Biochemist: The target is the ATP synthase delta subunit from the Patescibacteria group, possibly just one domain of it. The site is a mostly helical surface, and the binder is a 63-residue miniprotein.

Target: MDITPKQYAAALYDSVKEKKKNNLKAILKEFVKFLAVNNDILKSEKIILEFEKIWNKKNKIVEAEIISADVLDKPTVKLLKEYIAKLSGAEQVFSSQLVEKNLLGGVVVKYGDKIIDGSLKTRLNNLKEEMIK

Starting binder: MSSKEIREEFYEVLLDLFADPYEAWIDGGVDPDAAFGKIGGSVSDFSEEEMEEIKEYYEKRNQ

Modelled complex:
Amino acid sequence: MDITPKQYAAALYDSVKEKKKNNLKAILKEFVKFLAVNNDILKSEKIILEFEKIWNKKNKIVEAEIISADVLDKPTVKLLKEYIAKLSGAEQVFSSQLVEKNLLGGVVVKYGDKIIDGSLKTRLNNLKEEMIK
Amino acid sequence: MSSKEIREEFYEVLLDLFADPYEAWIDGGVDPDAAFGKIGGSVSDFSEEEMEEIKEYYEKRNQ
Repeated sequence: MDITPKQYAAALYDSVKEKKKNNLKAILKEFVKFLAVNNDILKSEKIILEFEKIWNKKNKIVEAEIISADVLDKPTVKLLKEYIAKLSGAEQVFSSQLVEKNLLGGVVVKYGDKIIDGSLKTRLNNLKEEMIK
Repeated sequence: MSSKEIREEFYEVLLDLFADPYEAWIDGGVDPDAAFGKIGGSVSDFSEEEMEEIKEYYEKRNQ
């Protein structure tokens, strides 16, 4: 009787889908107790990886990392998220920013297994294009 | 809600679960394999790095 990480992840998804964030902790506590009773705690890392795949697929969510030399302003982040949504077909894009000072120019976006490498020249051209007089 | 938010909450719930047997072991003098056995594990299931994370969580919880 061996419950797979995918099976656990599907059960977790069914438990949390349509729930608000304030209910999440109680659901997760019961789920973790269930793992412990089944002696499956060590599967936890694989379970959450499979859960993330299910969650994002079912909700048409893309999670993106935006890497830049400096903190980007909100309008620029919004444009990047809209671009990612168009490319990926996502209904929602969640982004995180990583400042990498050694990135001498441009913006790098990672989402799923994809990387978009924007050079400083491309970023400046896009900004200039948005401001054409 | 992002899956990263759910993942972070899941890891915190796991650390909180592990903190109880850690406390029983370190502060209560309970045999570590008996303490972690109550949640279906043993002390050998955790790397030194994982045990340090459990210790750090326990110390924060008790501040």

Structural biologist: All structures and outcomes here come from computation, not experiment. Each mutant is compared with the template, the best design so far.

Biochemist: In the binder's first helix, Arg7 touches target Ile48 and forms a salt bridge with Glu52, while Val13 touches target Leu28, Lys29 and Val32. What does R7V/V13M do to complex formation?

Structural biologist: It is predicted to be favoured, and this mutant becomes the template. Val7 gives up the salt bridge but adds target Phe51, and Met13 adds target Lys25. Broader nonpolar packing may explain the gain, though neither mutation can be credited alone.

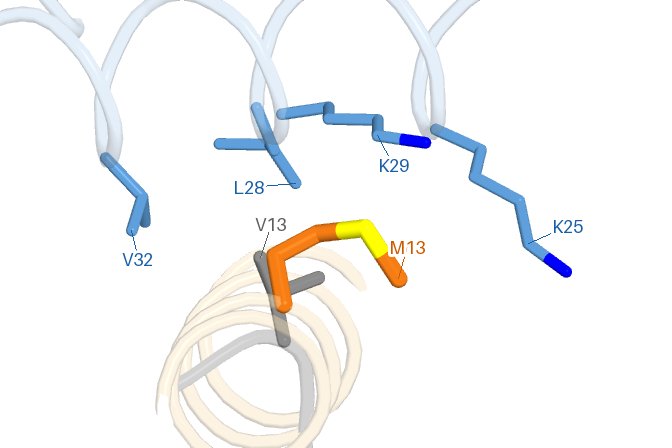
V13M, with the old side chain gray, the new one orange, and target Lys25, Leu28, Lys29 and Val32 blue. Each close-up shows one of several predicted models, with close polar atoms joined by dashes; only those that persist from model to model count as bonds in the text.

Biochemist: Binder Ile6 sits against target Val16, Leu24, Phe51 and Trp55, while binder Asp16 grazes target Lys29. Is I6A/D16E likely to hurt the interaction?

Structural biologist: Yes, it likely hurts it badly. No reliable bound arrangement emerges, so the new contacts are unknown. Alanine probably leaves a hydrophobic pocket underfilled, but D16E may contribute.

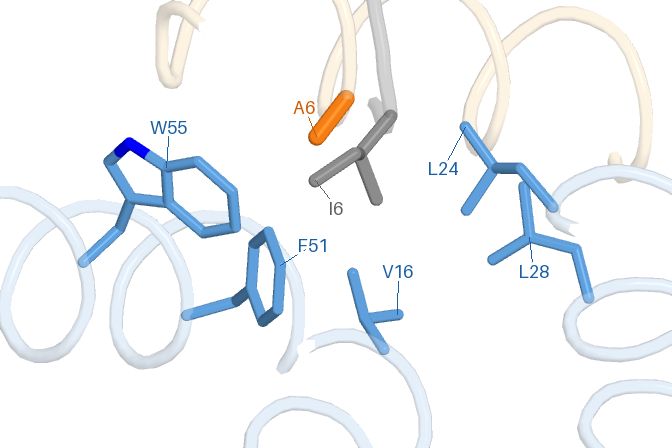
I6A with target Val16, Leu24, Leu28, Phe51 and Trp55.

Biochemist: Binder Leu14 touches target Val32, and Asp45, in a binder loop, touches target Leu42. True or false: L14I/D45E weakens binding.

Structural biologist: True, predicted binding is weaker. Ile14 adds target Ile41 and Ser44, while Glu45 only brushes Leu42. These mixed changes don't clearly explain the decline.

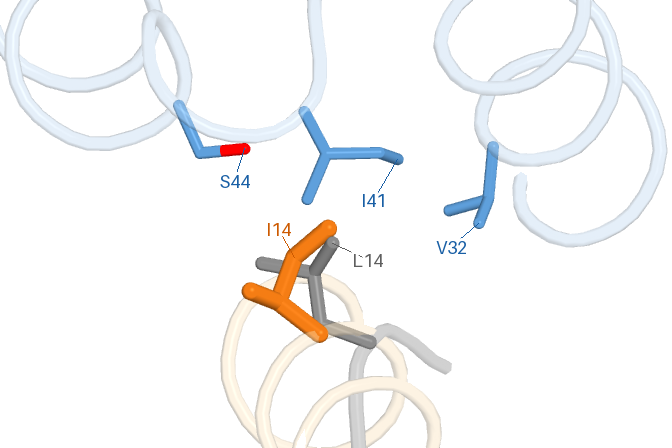
L14I with target Val32, Ile41 and Ser44.

Biochemist: Binder Met13 lies along target Lys25, Leu28, Lys29 and Val32. How does M13W affect complex formation?

Structural biologist: It is predicted to be essentially unaffected, so methionine stays. Trp13 hydrogen-bonds to the Lys25 backbone and keeps the other three partners. The position seems to accept bulk without rewarding it.

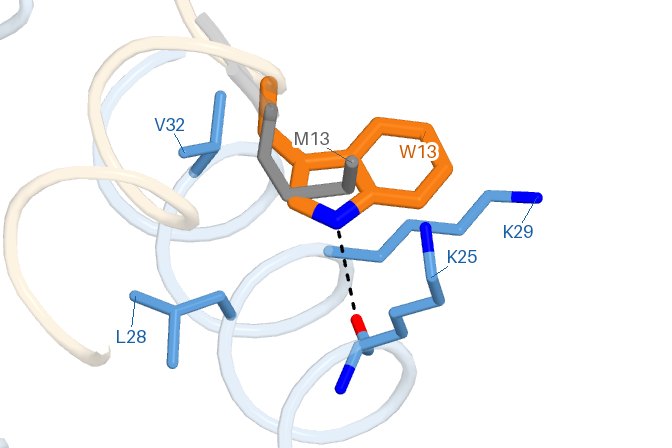
M13W with target Lys25, Leu28, Lys29 and Val32.

Biochemist: At the binder's N-terminus, Met1 skims target Val16, Lys19, Leu24 and Trp55, and Ser3 rests on that tryptophan. Would M1I/S3I harm the interaction?

Structural biologist: Yes, it is expected to. Ile1 meets target Lys21 and Leu24, and Ile3 meets target Phe51, Glu52 and Trp55, while binder Val7 loses Glu52. The contacts offer no clear cause.

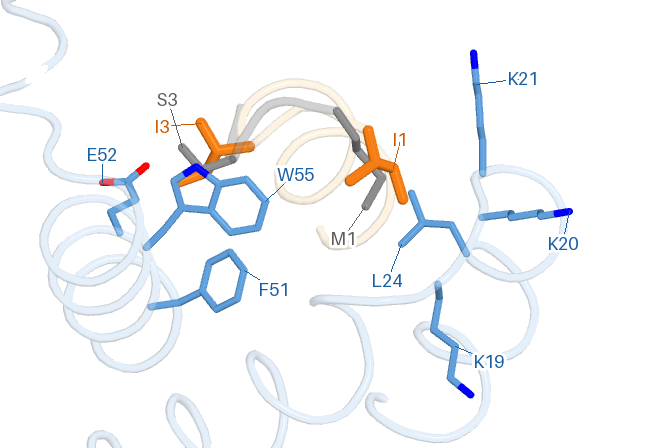
M1I/S3I with target residues including Lys21, Leu24, Phe51, Glu52 and Trp55.

Biochemist: Gly41, in a binder loop, has no lasting target contact. True or false: G41L makes a weaker binder.

Structural biologist: False, it is predicted to bind more strongly and becomes the template. Binder Leu41 packs against target Ile41 and Leu42, and binder Ile39 now reaches target Ala36 and Ile41. Leucine probably covers a hydrophobic patch that glycine, with no side chain, leaves open.

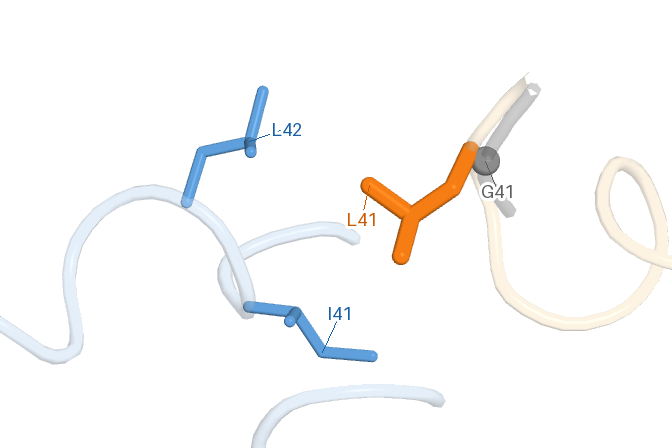
G41L with target Ile41 and Leu42.

Biochemist: Phe10, midway along the binder's first helix, contacts target Leu28, Phe31, Val32, Leu35, Ser44 and Ile48. What is the prediction for F10V?

Structural biologist: Complex formation is predicted to be disfavoured. Val10 keeps only Leu28, and binder Leu14 loses target Val32. Valine seems too short to fill the groove the ring occupies.

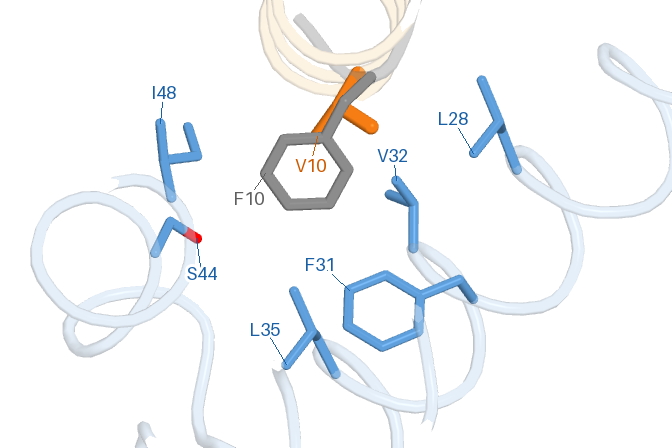
F10V with target Leu28, Phe31, Val32, Leu35, Ser44 and Ile48.

Biochemist: Ile39, in the binder's second helix, touches target Ala36 and Ile41. Is I39N likely to hurt?

Structural biologist: Yes, the modelled interaction suffers. Asn39 keeps Ile41 but loses Ala36, and binder Asp45 loses target Leu42. A polar amide presumably suits this nonpolar patch less well.

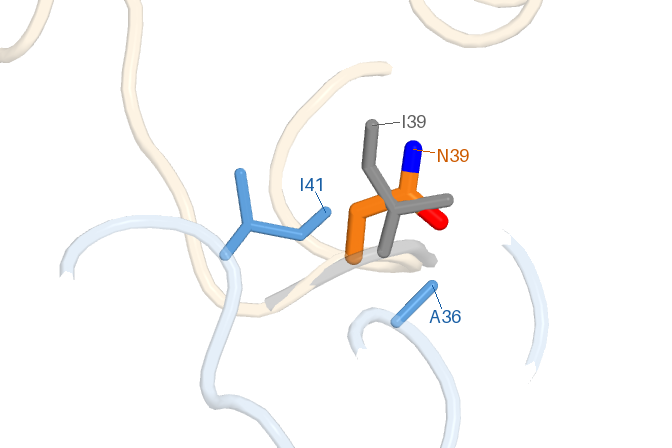
I39N with target Ala36 and Ile41.

Biochemist: Binder Ser3 rests on target Trp55. True or false: S3V weakens binding.

Structural biologist: False; predicted binding barely shifts, and serine stays. Val3 adds target Phe51 and Glu52, while binder Ile6 loses target Val16, so the changes may cancel.

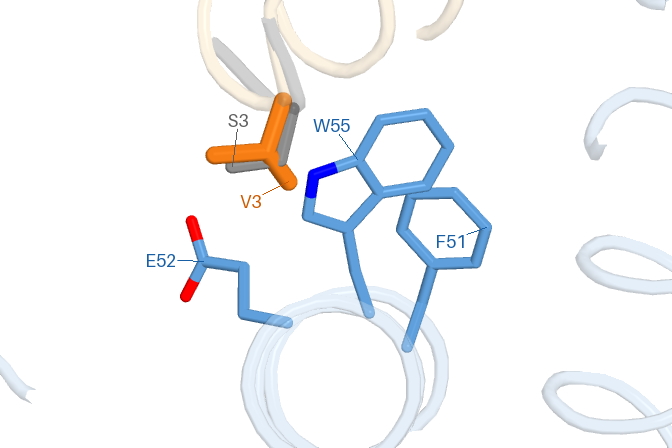
S3V with target Phe51, Glu52 and Trp55.

Biochemist: Binder Val7 contacts target Ile48, Phe51 and Glu52, and binder Leu14 contacts target Val32. What does V7Q/L14M do to complex formation?

Structural biologist: It is predicted to change little, so the template stands. Gln7 keeps only Ile48, while Met14 adds target Ile41. Either both positions are tolerant or a gain offsets a loss.

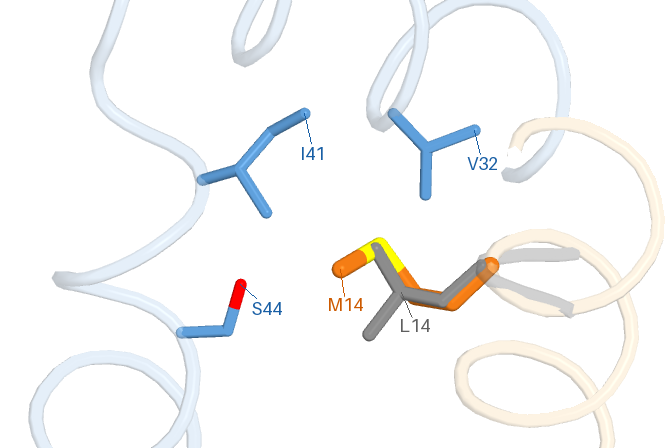
L14M with target Val32, Ile41 and Ser44.

Biochemist: Binder Glu9 lies against target Leu24, Lys25 and Leu28. Would E9D damage the interaction?

Structural biologist: No, it probably stays the same, and glutamate is kept. The shorter Asp9 loses Leu28, while binder Glu12 gains a salt bridge to target Lys25, which may compensate.

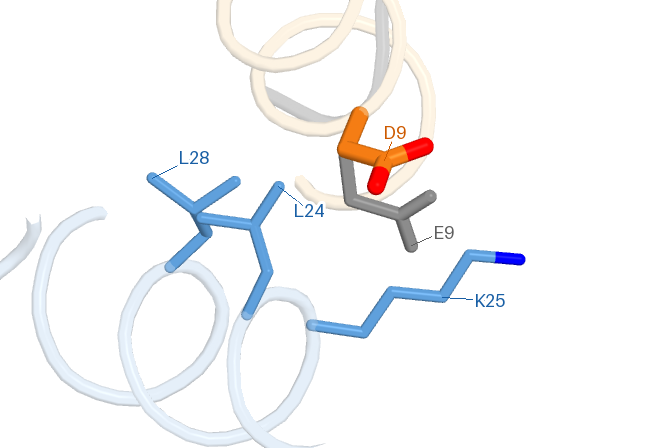
E9D with target Leu24, Lys25 and Leu28.

Biochemist: Binder Leu17 touches target Ile41, and binder Leu41 touches target Ile41 and Leu42. True or false: L17M/L41Y weakens binding.

Structural biologist: True, predicted binding is far weaker. Met17 adds target Val32 and Ala36, but Tyr41 loses Leu42, and binder Ile39 and Asp45 lose their packing. The larger tyrosine may unsettle this patch, though its effect isn't isolated.

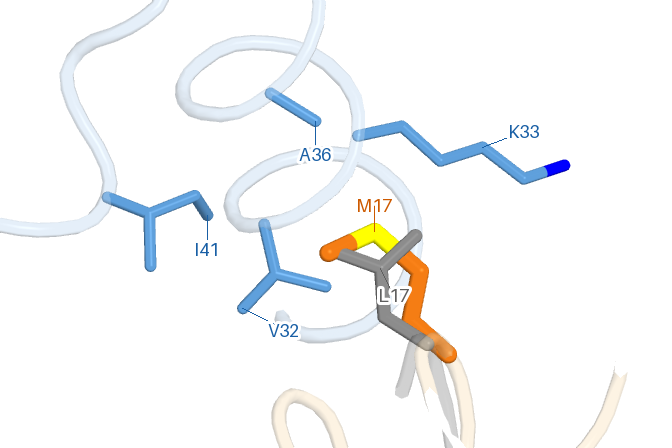
L17M with target Val32, Lys33, Ala36 and Ile41.

Biochemist: Binder Glu12 has no persistent contact, while Met13 spans target Lys25, Leu28, Lys29 and Val32. How does E12D/M13V affect complex formation?

Structural biologist: The prediction is about the same, so neither mutation is kept. Asp12 remains unengaged, and Val13 loses Lys25. Since restoring valine seems to cost little, R7V may matter more in the earlier pair, although the backgrounds differ.

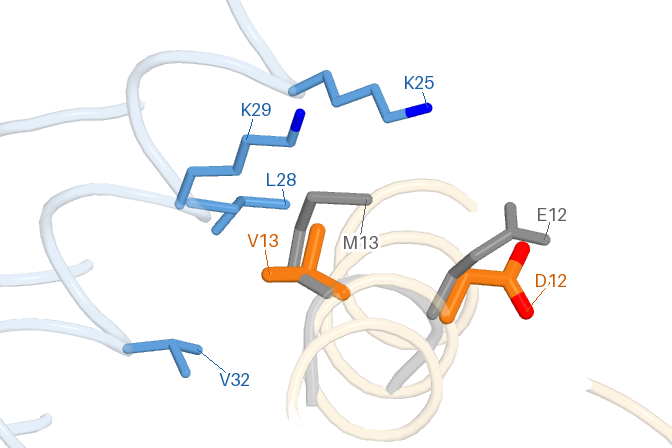
E12D/M13V with target Lys25, Leu28, Lys29 and Val32.

Biochemist: Binder Glu5 forms a salt bridge with target Lys21, and binder Asp45 touches target Leu42. Is E5K/D45E likely to hurt?

Structural biologist: No, the interaction should be much the same, and the template stays. Lys5 loses the bridge and grazes target Leu24, while Glu45 hardly reaches Leu42. The bridge is probably worth little, as is common for exposed ion pairs.

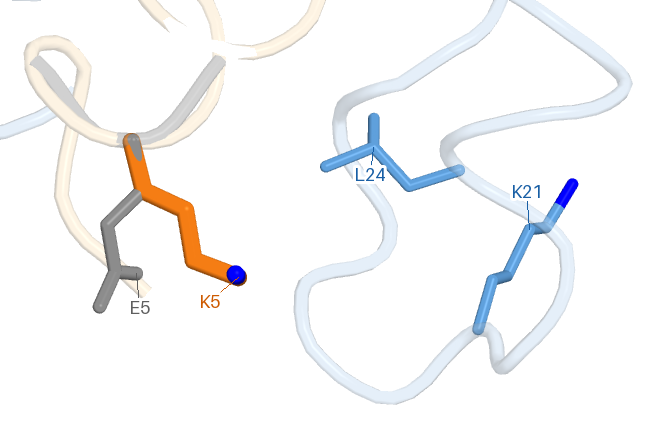
E5K with target Lys21 and Leu24.

Biochemist: Binder Met1 lightly brushes target Val16, Lys19, Lys20, Lys21, Leu24 and Trp55, and binder Leu41 covers target Ile41 and Leu42. True or false: M1F/L41Y makes a weaker binder.

Structural biologist: True, computed binding is much weaker. Phe1 settles against Lys20, Lys21 and Leu24. Tyr41 keeps both partners, but binder Ile39 loses target Ala36 and binder Asp45 loses target Leu42. Two large setbacks share L41Y, which casts suspicion on tyrosine without isolating it.

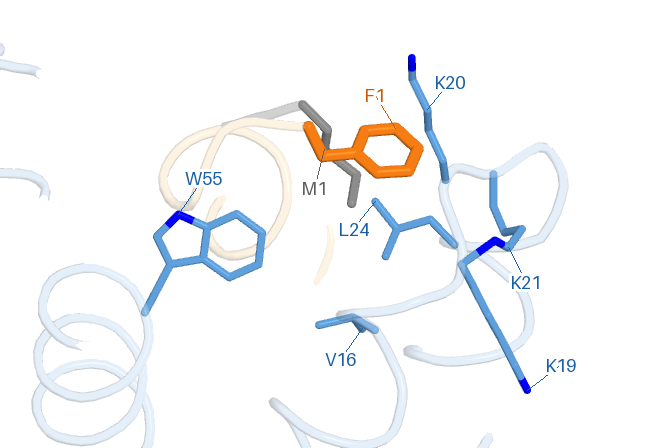
M1F with target Val16, Lys19, Lys20, Lys21, Leu24 and Trp55.

Biochemist: Binder Glu9 meets target Leu24, Lys25 and Leu28, and binder Asp45 meets target Leu42. What is the prediction for E9Y/D45F?

Structural biologist: Complex formation is expected to be largely unaffected, so the template holds. Tyr9 keeps Leu24 and Leu28, Phe45 keeps Leu42, and binder Glu12 pairs with target Lys25. The rings find no new partners, which may be why they add nothing.

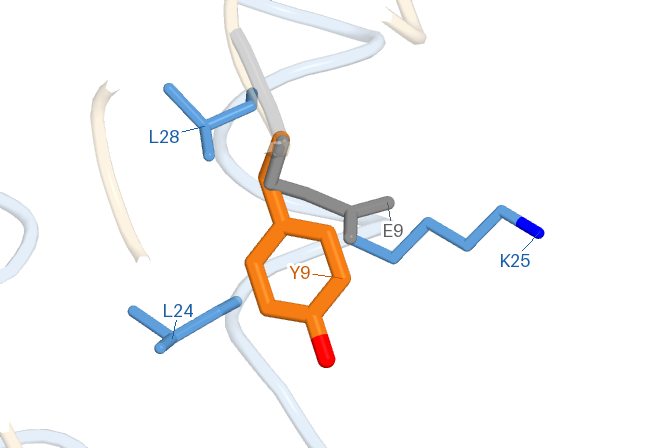
E9Y with target Leu24, Lys25 and Leu28.

Biochemist: Binder Ile39 and Leu41 together cover target Ala36, Ile41 and Leu42. Would I39W/L41R hurt the interaction?

Structural biologist: Yes, it likely hurts it severely. Neither new side chain holds a stable contact with the target. A bulky ring and a charge probably fit this small hydrophobic patch poorly, though their effects can't be separated.

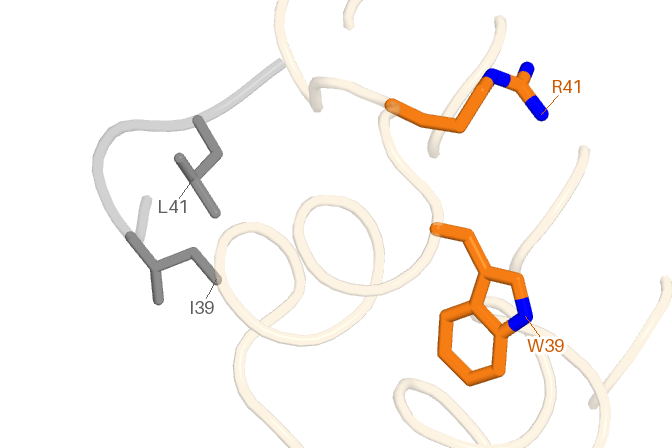
I39W/L41R, with the old binder laid onto the new pose and no target residue near enough to draw.

Biochemist: Which design is best overall?

Structural biologist: The one carrying R7V/V13M/G41L, predicted to be far better than the start, with a confidently modelled interface.

Its sequence: MSSKEIVEEFYEMLLDLFADPYEAWIDGGVDPDAAFGKIGLSVSDFSEEEMEEIKEYYEKRNQ

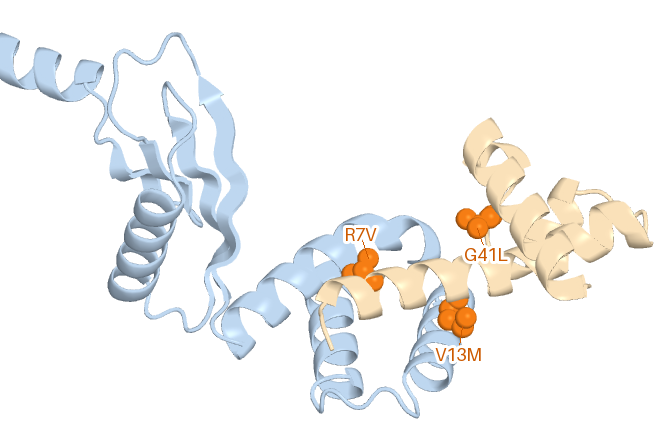
The whole final complex, with the target pale blue, the binder pale orange and the side chains of R7V/V13M/G41L as orange spheres.

Biochemist: So what does this target want from a binder?

Structural biologist: The predictions favour hydrophobic coverage of two neighbouring areas. Along the binder's first helix, they favour a large ring like Phe10 in the groove around target Phe31 and Ile48, and probably a substantial aliphatic residue like Ile6 against target Phe51 and Trp55. Binder Val7 and Met13 flank these, and both positions appear to accept alternatives. At the patch formed by target Ala36, Ile41 and Leu42, they favour medium aliphatic side chains, as in binder Ile39 and Leu41.

They argue against shrinking binder position 10 or putting asparagine at 39. Paired mutations also warn against alanine at 6, tryptophan at 39, and tyrosine or arginine at 41. Extra hydrophobic bulk at binder positions 1, 3, 9 and 45 brings no predicted gain in these mutants, and the salt bridges at 5 and 7 appear dispensable.